The target is an AbrB/MazE/SpoVT family DNA-binding domain-containing protein from Alkalihalobacterium.

Target sequence: MNVCKISNRGLITFSKKVREQLNLANGKLYSVYVYHKDKTIIIEPLLEESTHNQCVFHQGRITIPKEIRNLLNIGPNDHFIVEGIGERIFLKKEY

Starting minibinder: QSEEELEEELIEDLINLFKDIVKLLAEQIKKLVKSFEKDVEELEKQGKLTAKALIKLIIKYMKRLRNIIKAFFDTFEAKAEDKVDQFEEAVQQQ

Predicted complex (target, then binder):
């Protein structure tokens, strides 16, 4: 189980283990959205016809879009449980 | 370490961040153009390449370009502002 913090500017840093497990590549675009039922943030490979928000993986970090941070009332120094399953990253806010 | 030295480091970091982000953005734009060209070829192969179909395809790709630019802009903005926050905290500690 990996736990991470979100910075004042919405940055989440992934461990080397998570980056390698999901083959996260510097400068690559990913789809990011919220699963309604449990408010989990999902990050996955970009699909061609997606209407979801997009983010860039850059030097170990991804910026959670402001729209999602506002939707989930995410503030600085909130903690997330990080799980990688298949090609998806699941971020669950820790209360 | 002096405030002047900290600011010089920040300036160098911001310049390098900008260059790196723009380089990565350019790479994604190249991939986008190649994907567009492949889609045009597919329409032609299927006998479906009309002016109306091409306009729809261009609009689709212009929307994708907008999304890519926003993602890279948001990344630069967040990282740049985080670096400025760290600089200001370091100066305040002095």
């Amino acid at each position: 189980m990996n736990v991470c913090k979100i910075s004042n500017r919405g940055l989440i840093t992934f461990s080397k283990k998570v980056r390698e497990q999901l083959n996260l590549a510097n400068g690559k675009l990913y789809s990011v959205y919220v699963y309604h039922k449990d408010k989990t943030i999902i990050i996955e490979p970009l699909l061609e016809e997606s209407t979801h928000n997009q983010c860039v993986f850059h030097q170990g970090r991804i910026t959670i879009p402001k729209e999602i941070r506002n939707l989930l009332n995410i503030g600085p120094n909130d903690h997330f449980i990080v799980e990688g399953i298949g090609e998806r990253i699941f971020l669950k806010k820790e209360y | 370490q002096s405030e002047e030295e900290l600011e010089e480091e920040l300036i160098e970091d911001l310049i390098n961040l900008f260059k790196d982000i723009v380089k990565l953005l350019a790479e994604q734009i190249k991939k986008l153009v190649k994907s567009f060209e492949k889609d045009v070829e597919e329409l032609e192969k299927q006998g479906k390449l009309t002016a109306k179909a091409l306009i729809k395809l261009i609009i689709k790709y212009m929307k994708r370009l907008r999304n890519i630019i926003k993602a890279f802009f948001d990344t630069f903005e967040a990282k740049a502002e985080d670096k400025v926050d760290q600089f200001e905290e370091a100066v305040q500690q002095q």

All structures and binding outcomes here are computed predictions, with no experimental measurement behind them.

The first design puts tyrosine in place of Phe72 and glutamate in place of Asp82, both on the binder's second helix, and is predicted to be helpful. Tyrosine keeps the ring against the target's Leu29 and Val56 and adds a hydrogen bond to the backbone of Gly27. Glutamate, like aspartate, touches target Leu11 and forms a salt bridge with Arg61. Either substitution could supply the gain, and both enter the parent sequence, the best design so far.

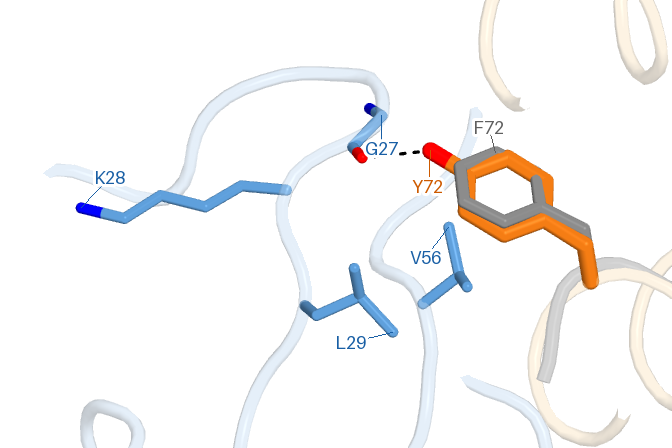
Tyrosine (orange, new) in place of Phe72 (gray, old), with target Gly27, Lys28, Leu29 and Val56 in blue. Throughout, dashed lines are the polar contacts of just the one model drawn; the text counts only contacts that most of the models share.

Isoleucine in place of Gln28 on the first helix, with phenylalanine in place of Ala78 on the second, is predicted to be very harmful. Isoleucine loses glutamine's hydrogen bond to target Gly27 and its contact with Leu29. Alanine nestles among the target's Arg9, Leu11 and Thr63, whereas phenylalanine meets only Thr63, suggesting that the ring is too large for the space.

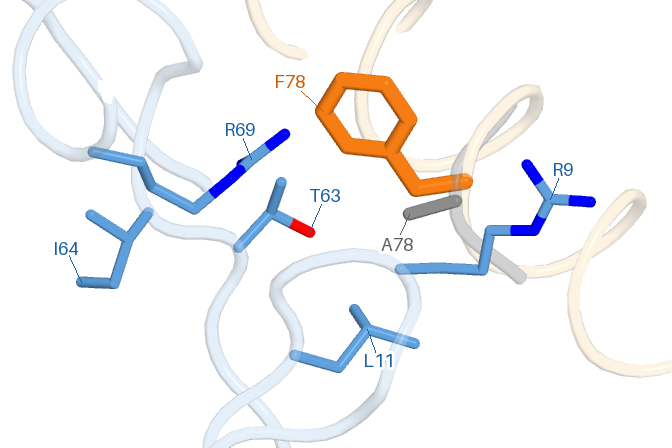
Phenylalanine in place of Ala78, near target Arg9, Leu11 and Thr63.

Next come proline in place of Glu82 and serine in place of Asp85, a second-helix pair predicted to be very harmful. The salt bridges these positions made to target Arg61 and Arg9 disappear, and neither new residue holds a lasting contact. Proline may also distort the helix.

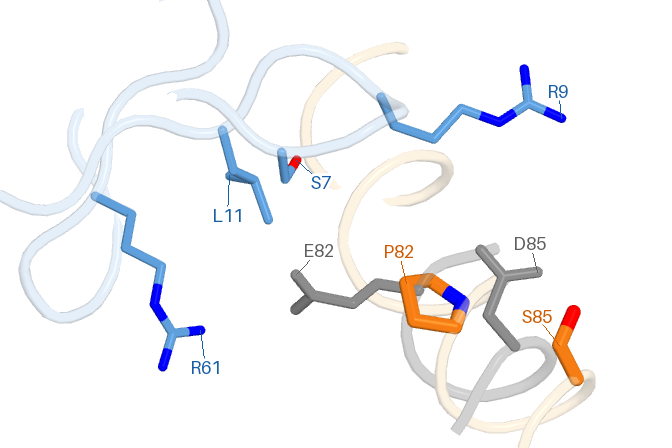
Proline in place of Glu82 and serine in place of Asp85, with target Arg9, Leu11 and Arg61.

Glutamate in place of Asp20, on the first helix, and aspartate in place of Glu82 are together predicted to be harmful. Asp20 hydrogen-bonds to the target's His58 and Gln59, while the longer glutamate merely rests against His58. Position 82 keeps its partners, but binder Gln28 loses its hydrogen bond. Since the charges are unchanged, side-chain reach seems to matter.

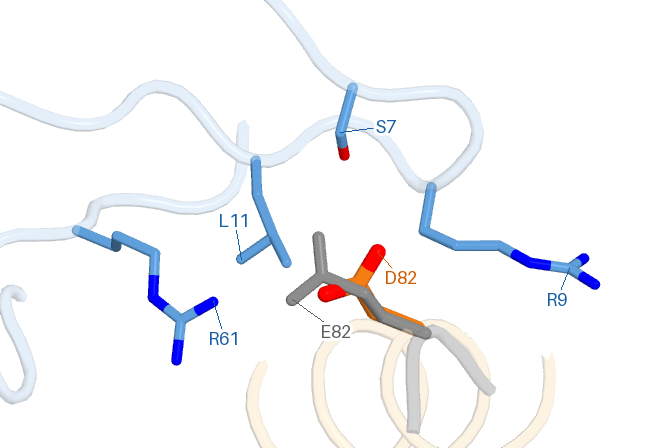
Aspartate in place of Glu82, beside target Leu11 and Arg61.

A design with asparagine in place of Tyr72 and glutamine in place of Glu81 is predicted to be harmful. Asparagine only grazes target Val56, giving up the ring's contacts with Gly27 and Leu29. Farther along the second helix, glutamine still hydrogen-bonds to target Arg9 but lacks the charge for a salt bridge.

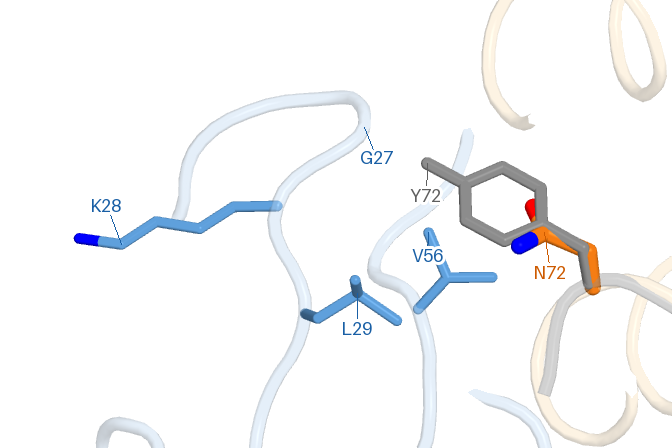
Asparagine in place of Tyr72, with target Gly27, Leu29 and Val56.

Putting histidine in place of Arg64 and glutamate in place of Asp85, both on the second helix, is predicted to be harmful. Arginine's hydrogen bond to the backbone of target Glu48 gives way to a faint contact with Ser50, and binder Gln28 loses its bond too. Glutamate preserves the bridge to target Arg9, so histidine is the likelier cause.

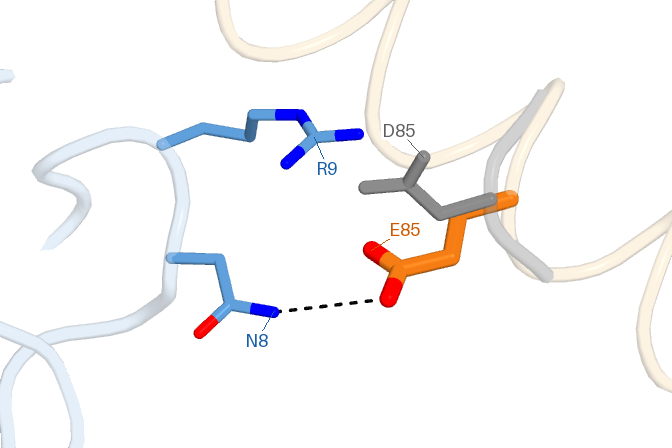
Glutamate in place of Asp85, near target Asn8 and Arg9.

Asparagine in place of Gln28 and lysine in place of Arg64 are predicted to be harmless, leaving the design about level with the parent sequence. Both reproduce the old hydrogen bonds to the target backbone, at Gly27 and Glu48 respectively, so similar donors appear acceptable. Lysine adds a salt bridge to Glu48 without an overall gain, and neither substitution is kept.

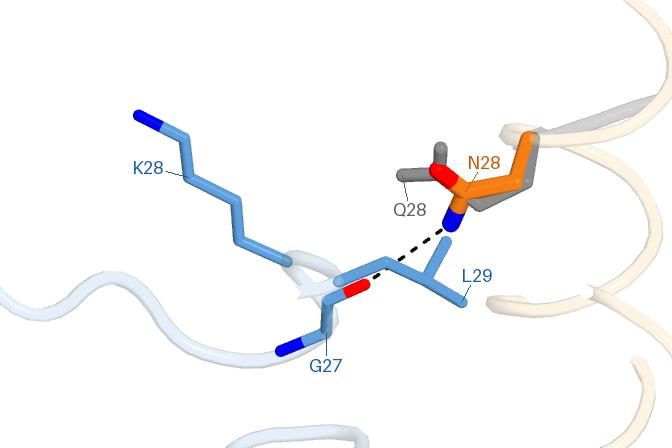
Asparagine in place of Gln28, beside target Gly27, Lys28 and Leu29.

With arginine in place of Leu24, on the first helix, and glutamine in place of Glu82, the effect is predicted to be very harmful. The binder can no longer be placed reliably, so its new contacts are unknown. Plausibly, a long charged chain fits poorly where leucine lay against target Gly27, while glutamine forfeits the charge pairing with Arg61.

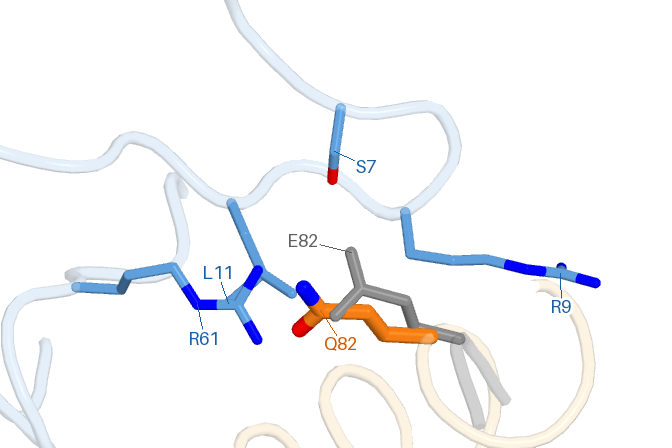
Glutamine in place of Glu82, overlaid on the parent sequence's pose near target Leu11 and Arg61.

Two first-helix substitutions, serine in place of Asp20 and glutamate in place of Gln28, are predicted to be harmful. Serine holds the hydrogen bond to target His58 but drops the one to Gln59. Glutamate stays against target Leu29 yet loses the Gly27 bond, probably because it lacks the hydrogen that glutamine and asparagine can donate.

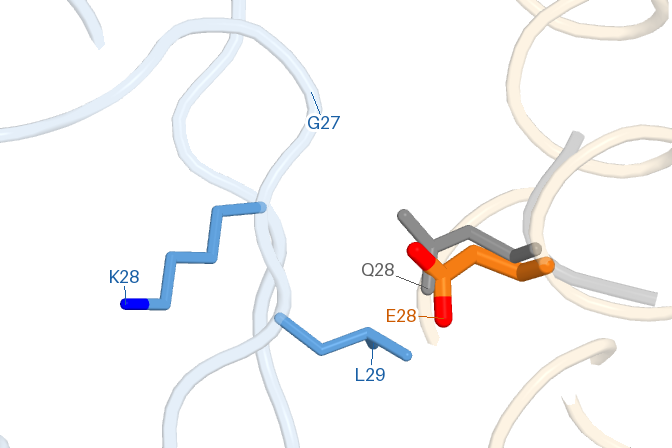
Glutamate in place of Gln28, with target Gly27, Lys28 and Leu29.

Lysine in place of Ala78, combined with methionine in place of Asp85, is predicted to be very harmful. No dependable bound arrangement emerges. Both original residues contact target Arg9, so a reasonable guess is that crowding it with a positive charge while removing an acidic partner upsets this patch.

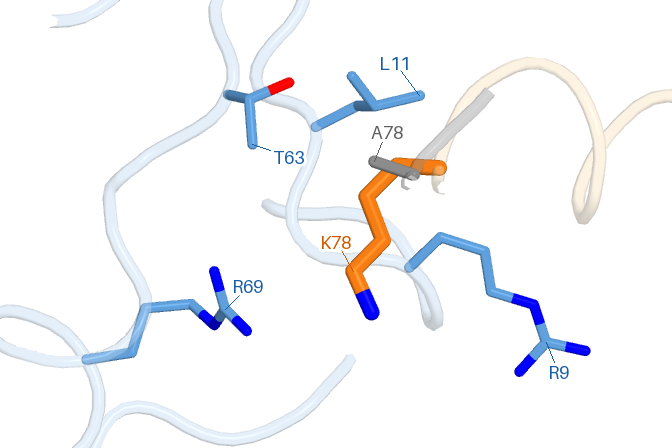
Lysine in place of Ala78, near target Arg9, Leu11, Thr63 and Arg69.

Another design pairs glutamate in place of Gln28 with phenylalanine in place of Glu82, and is predicted to be harmful. Position 28 again loses its bond to target Gly27. The ring lies against the target's Ser7 and Leu11 but cannot replace the Arg61 salt bridge, and binder Thr75 and Lys79 lose their packing against target His58.

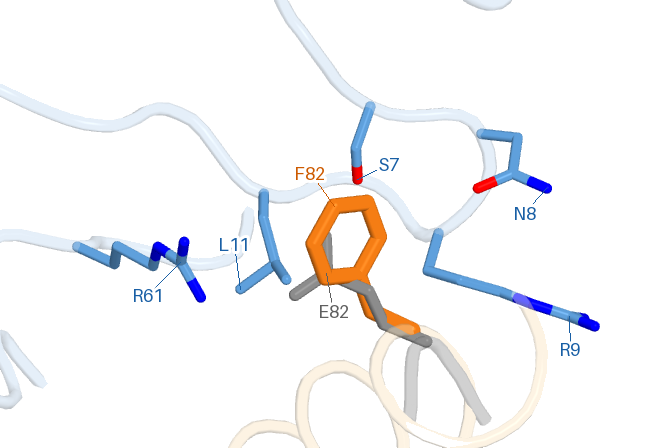
Phenylalanine in place of Glu82, among target Ser7, Leu11 and Arg61.

Threonine in place of Asp20 alongside aspartate in place of Glu82 is predicted to be very harmful. Threonine makes neither of Asp20's hydrogen bonds and only brushes target His58, which also loses contact with binder Ile21 and Thr75. Asp82 still pairs with target Arg61. The earlier design carrying Asp82 suffers less, suggesting that threonine suits position 20 even less than glutamate does.

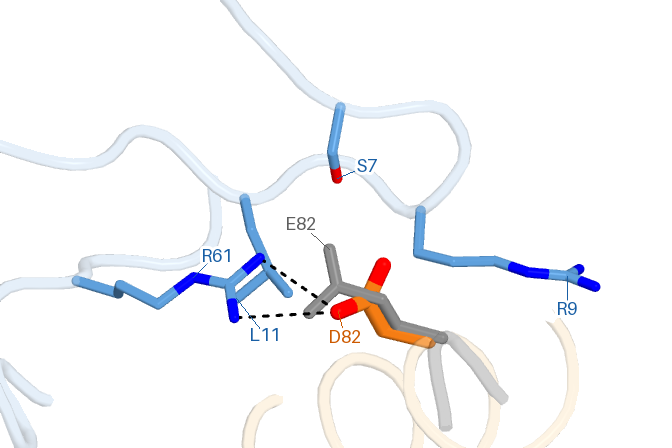
Aspartate in place of Glu82, with target Ser7, Arg9, Leu11 and Arg61.

On the second helix, glutamate in place of Arg64 and methionine in place of Ala71 are predicted to be very harmful. The modelled complex is too uncertain to read contacts from. Glutamate might be repelled by target Glu48, and methionine might overfill the spot where alanine meets the target's Gln54 and Cys55.

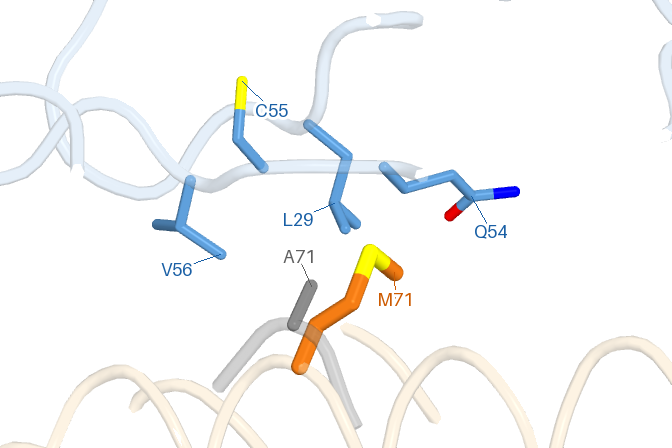
Methionine in place of Ala71, overlaid on the parent sequence's pose near target Leu29, Gln54, Cys55 and Val56.

Arginine in place of Lys60 and proline in place of Lys79, both on the second helix, are predicted to be harmless, and the parent sequence stays as it is. Position 60 loses its salt bridge to target Glu49. Proline still touches target Leu11 but gives up lysine's hydrogen bonds to His58. It also removes a positive charge from beside target Arg61, which may offset those losses.

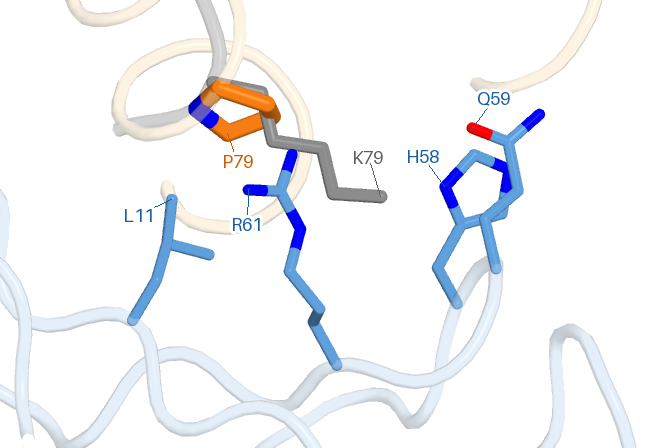
Proline in place of Lys79, near target Leu11, His58 and Arg61.

Leucine in place of Ile21, on the first helix, together with glutamate in place of Lys79 is predicted to be helpful. Leucine leans on target His58 as isoleucine did. Glutamate keeps contact with the target's Leu11 and His58, hydrogen-bonding to the histidine's side chain though no longer its backbone. Relief of the repulsion from target Arg61 is a plausible explanation that also fits the proline result, although leucine may contribute. Both substitutions join the parent sequence.

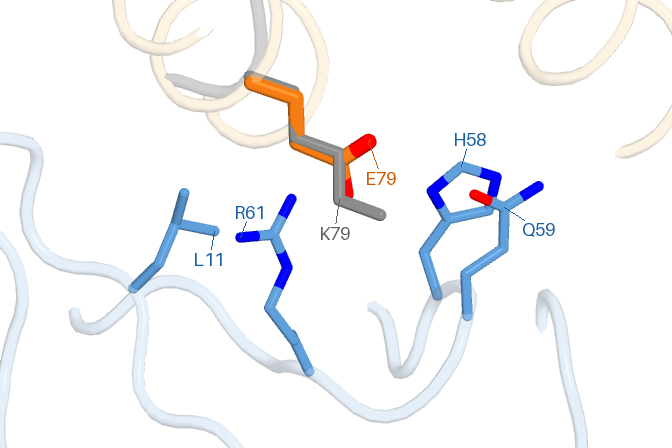
Glutamate in place of Lys79, with target Leu11, His58, Gln59 and Arg61.

Threonine in place of Asn67 and glutamine in place of Asp85 are predicted to be harmless, bringing no real change, and are not carried forward. Threonine, on the second helix, sits more firmly against target Gln54 than asparagine did. Glutamine loses the bridge to target Arg9, but binder Glu77 now pairs with that arginine and binder Glu79 with target Arg61. Neighbouring acids may be covering the loss.

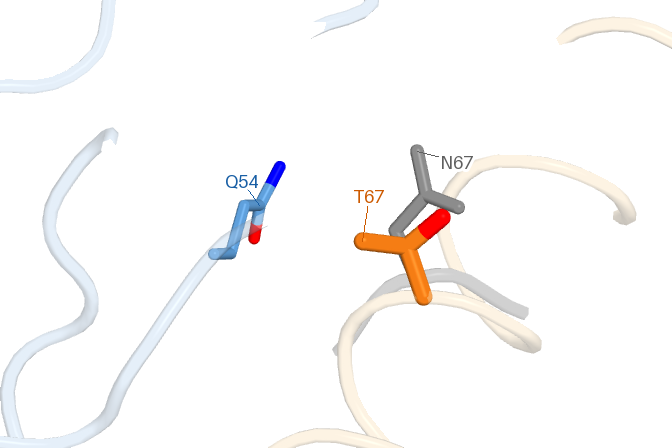
Threonine in place of Asn67, beside target Gln54.

Introducing proline in place of Asp20 and glutamate in place of Leu24 is predicted to be very harmful. Proline abandons the hydrogen bond to target His58 and may bend the first helix. Where leucine fitted against target Gly27, glutamate only skims the surface, and binder Tyr72 loses both its bond to target Gly27 and its contact with Leu29.

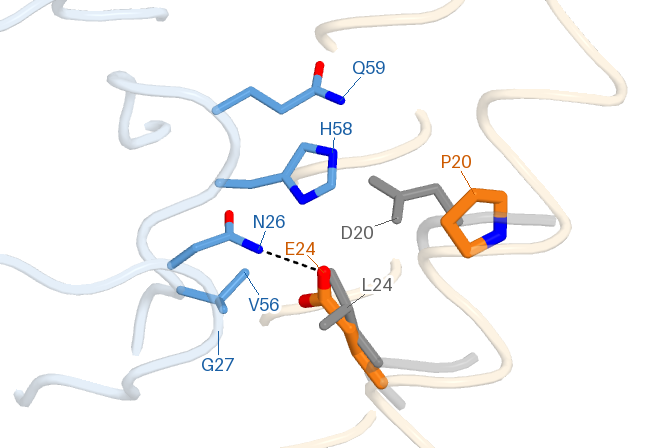
Glutamate in place of Leu24 and proline in place of Asp20, with target Asn26, Gly27, Val56, His58 and Gln59.

The best design overall carries Leu21, Tyr72, Glu79 and Glu82. It is predicted to bind far better than the starting minibinder, with a confidently modelled interface.

Final sequence: QSEEELEEELIEDLINLFKDLVKLLAEQIKKLVKSFEKDVEELEKQGKLTAKALIKLIIKYMKRLRNIIKAYFDTFEAEAEEKVDQFEEAVQQQ

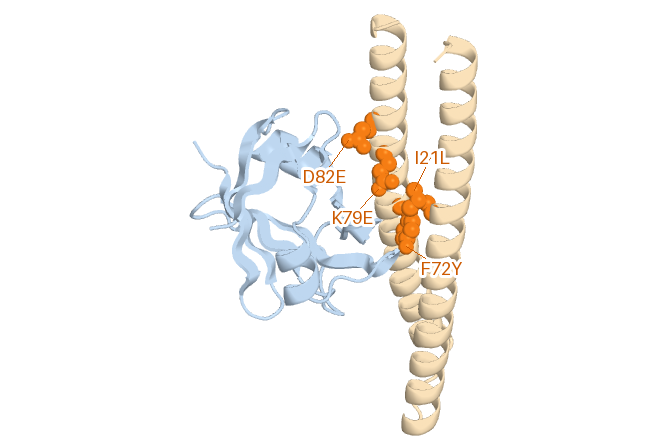
The final complex, with the target pale blue, the binder pale orange and the side chains that differ from the start as orange spheres.

The predictions favor a binder that presents an acidic stretch of helix to the target's Arg9 and Arg61. Binder Glu81, Glu82 and Asp85 supply the salt bridges, though Asp85 looks replaceable when other acids step in, and position 79 seems better without a positive charge. Against the target's Gly27, Leu29 and Val56, the favored arrangement is tyrosine at binder position 72, supported by leucine at 24 and an amide side chain at 28. Target His58 is well served by the binder's short Asp20, with Leu21, Thr75 and Glu79 around it, while target Glu48 suits arginine or lysine at binder position 64.

The predictions argue against bulky replacements for the binder's Ala71 and Ala78, charge at 24, acids at 28 or 64, and proline at 20 or 82. Because every design changes two residues at once, these preferences are inferences from pairs of substitutions.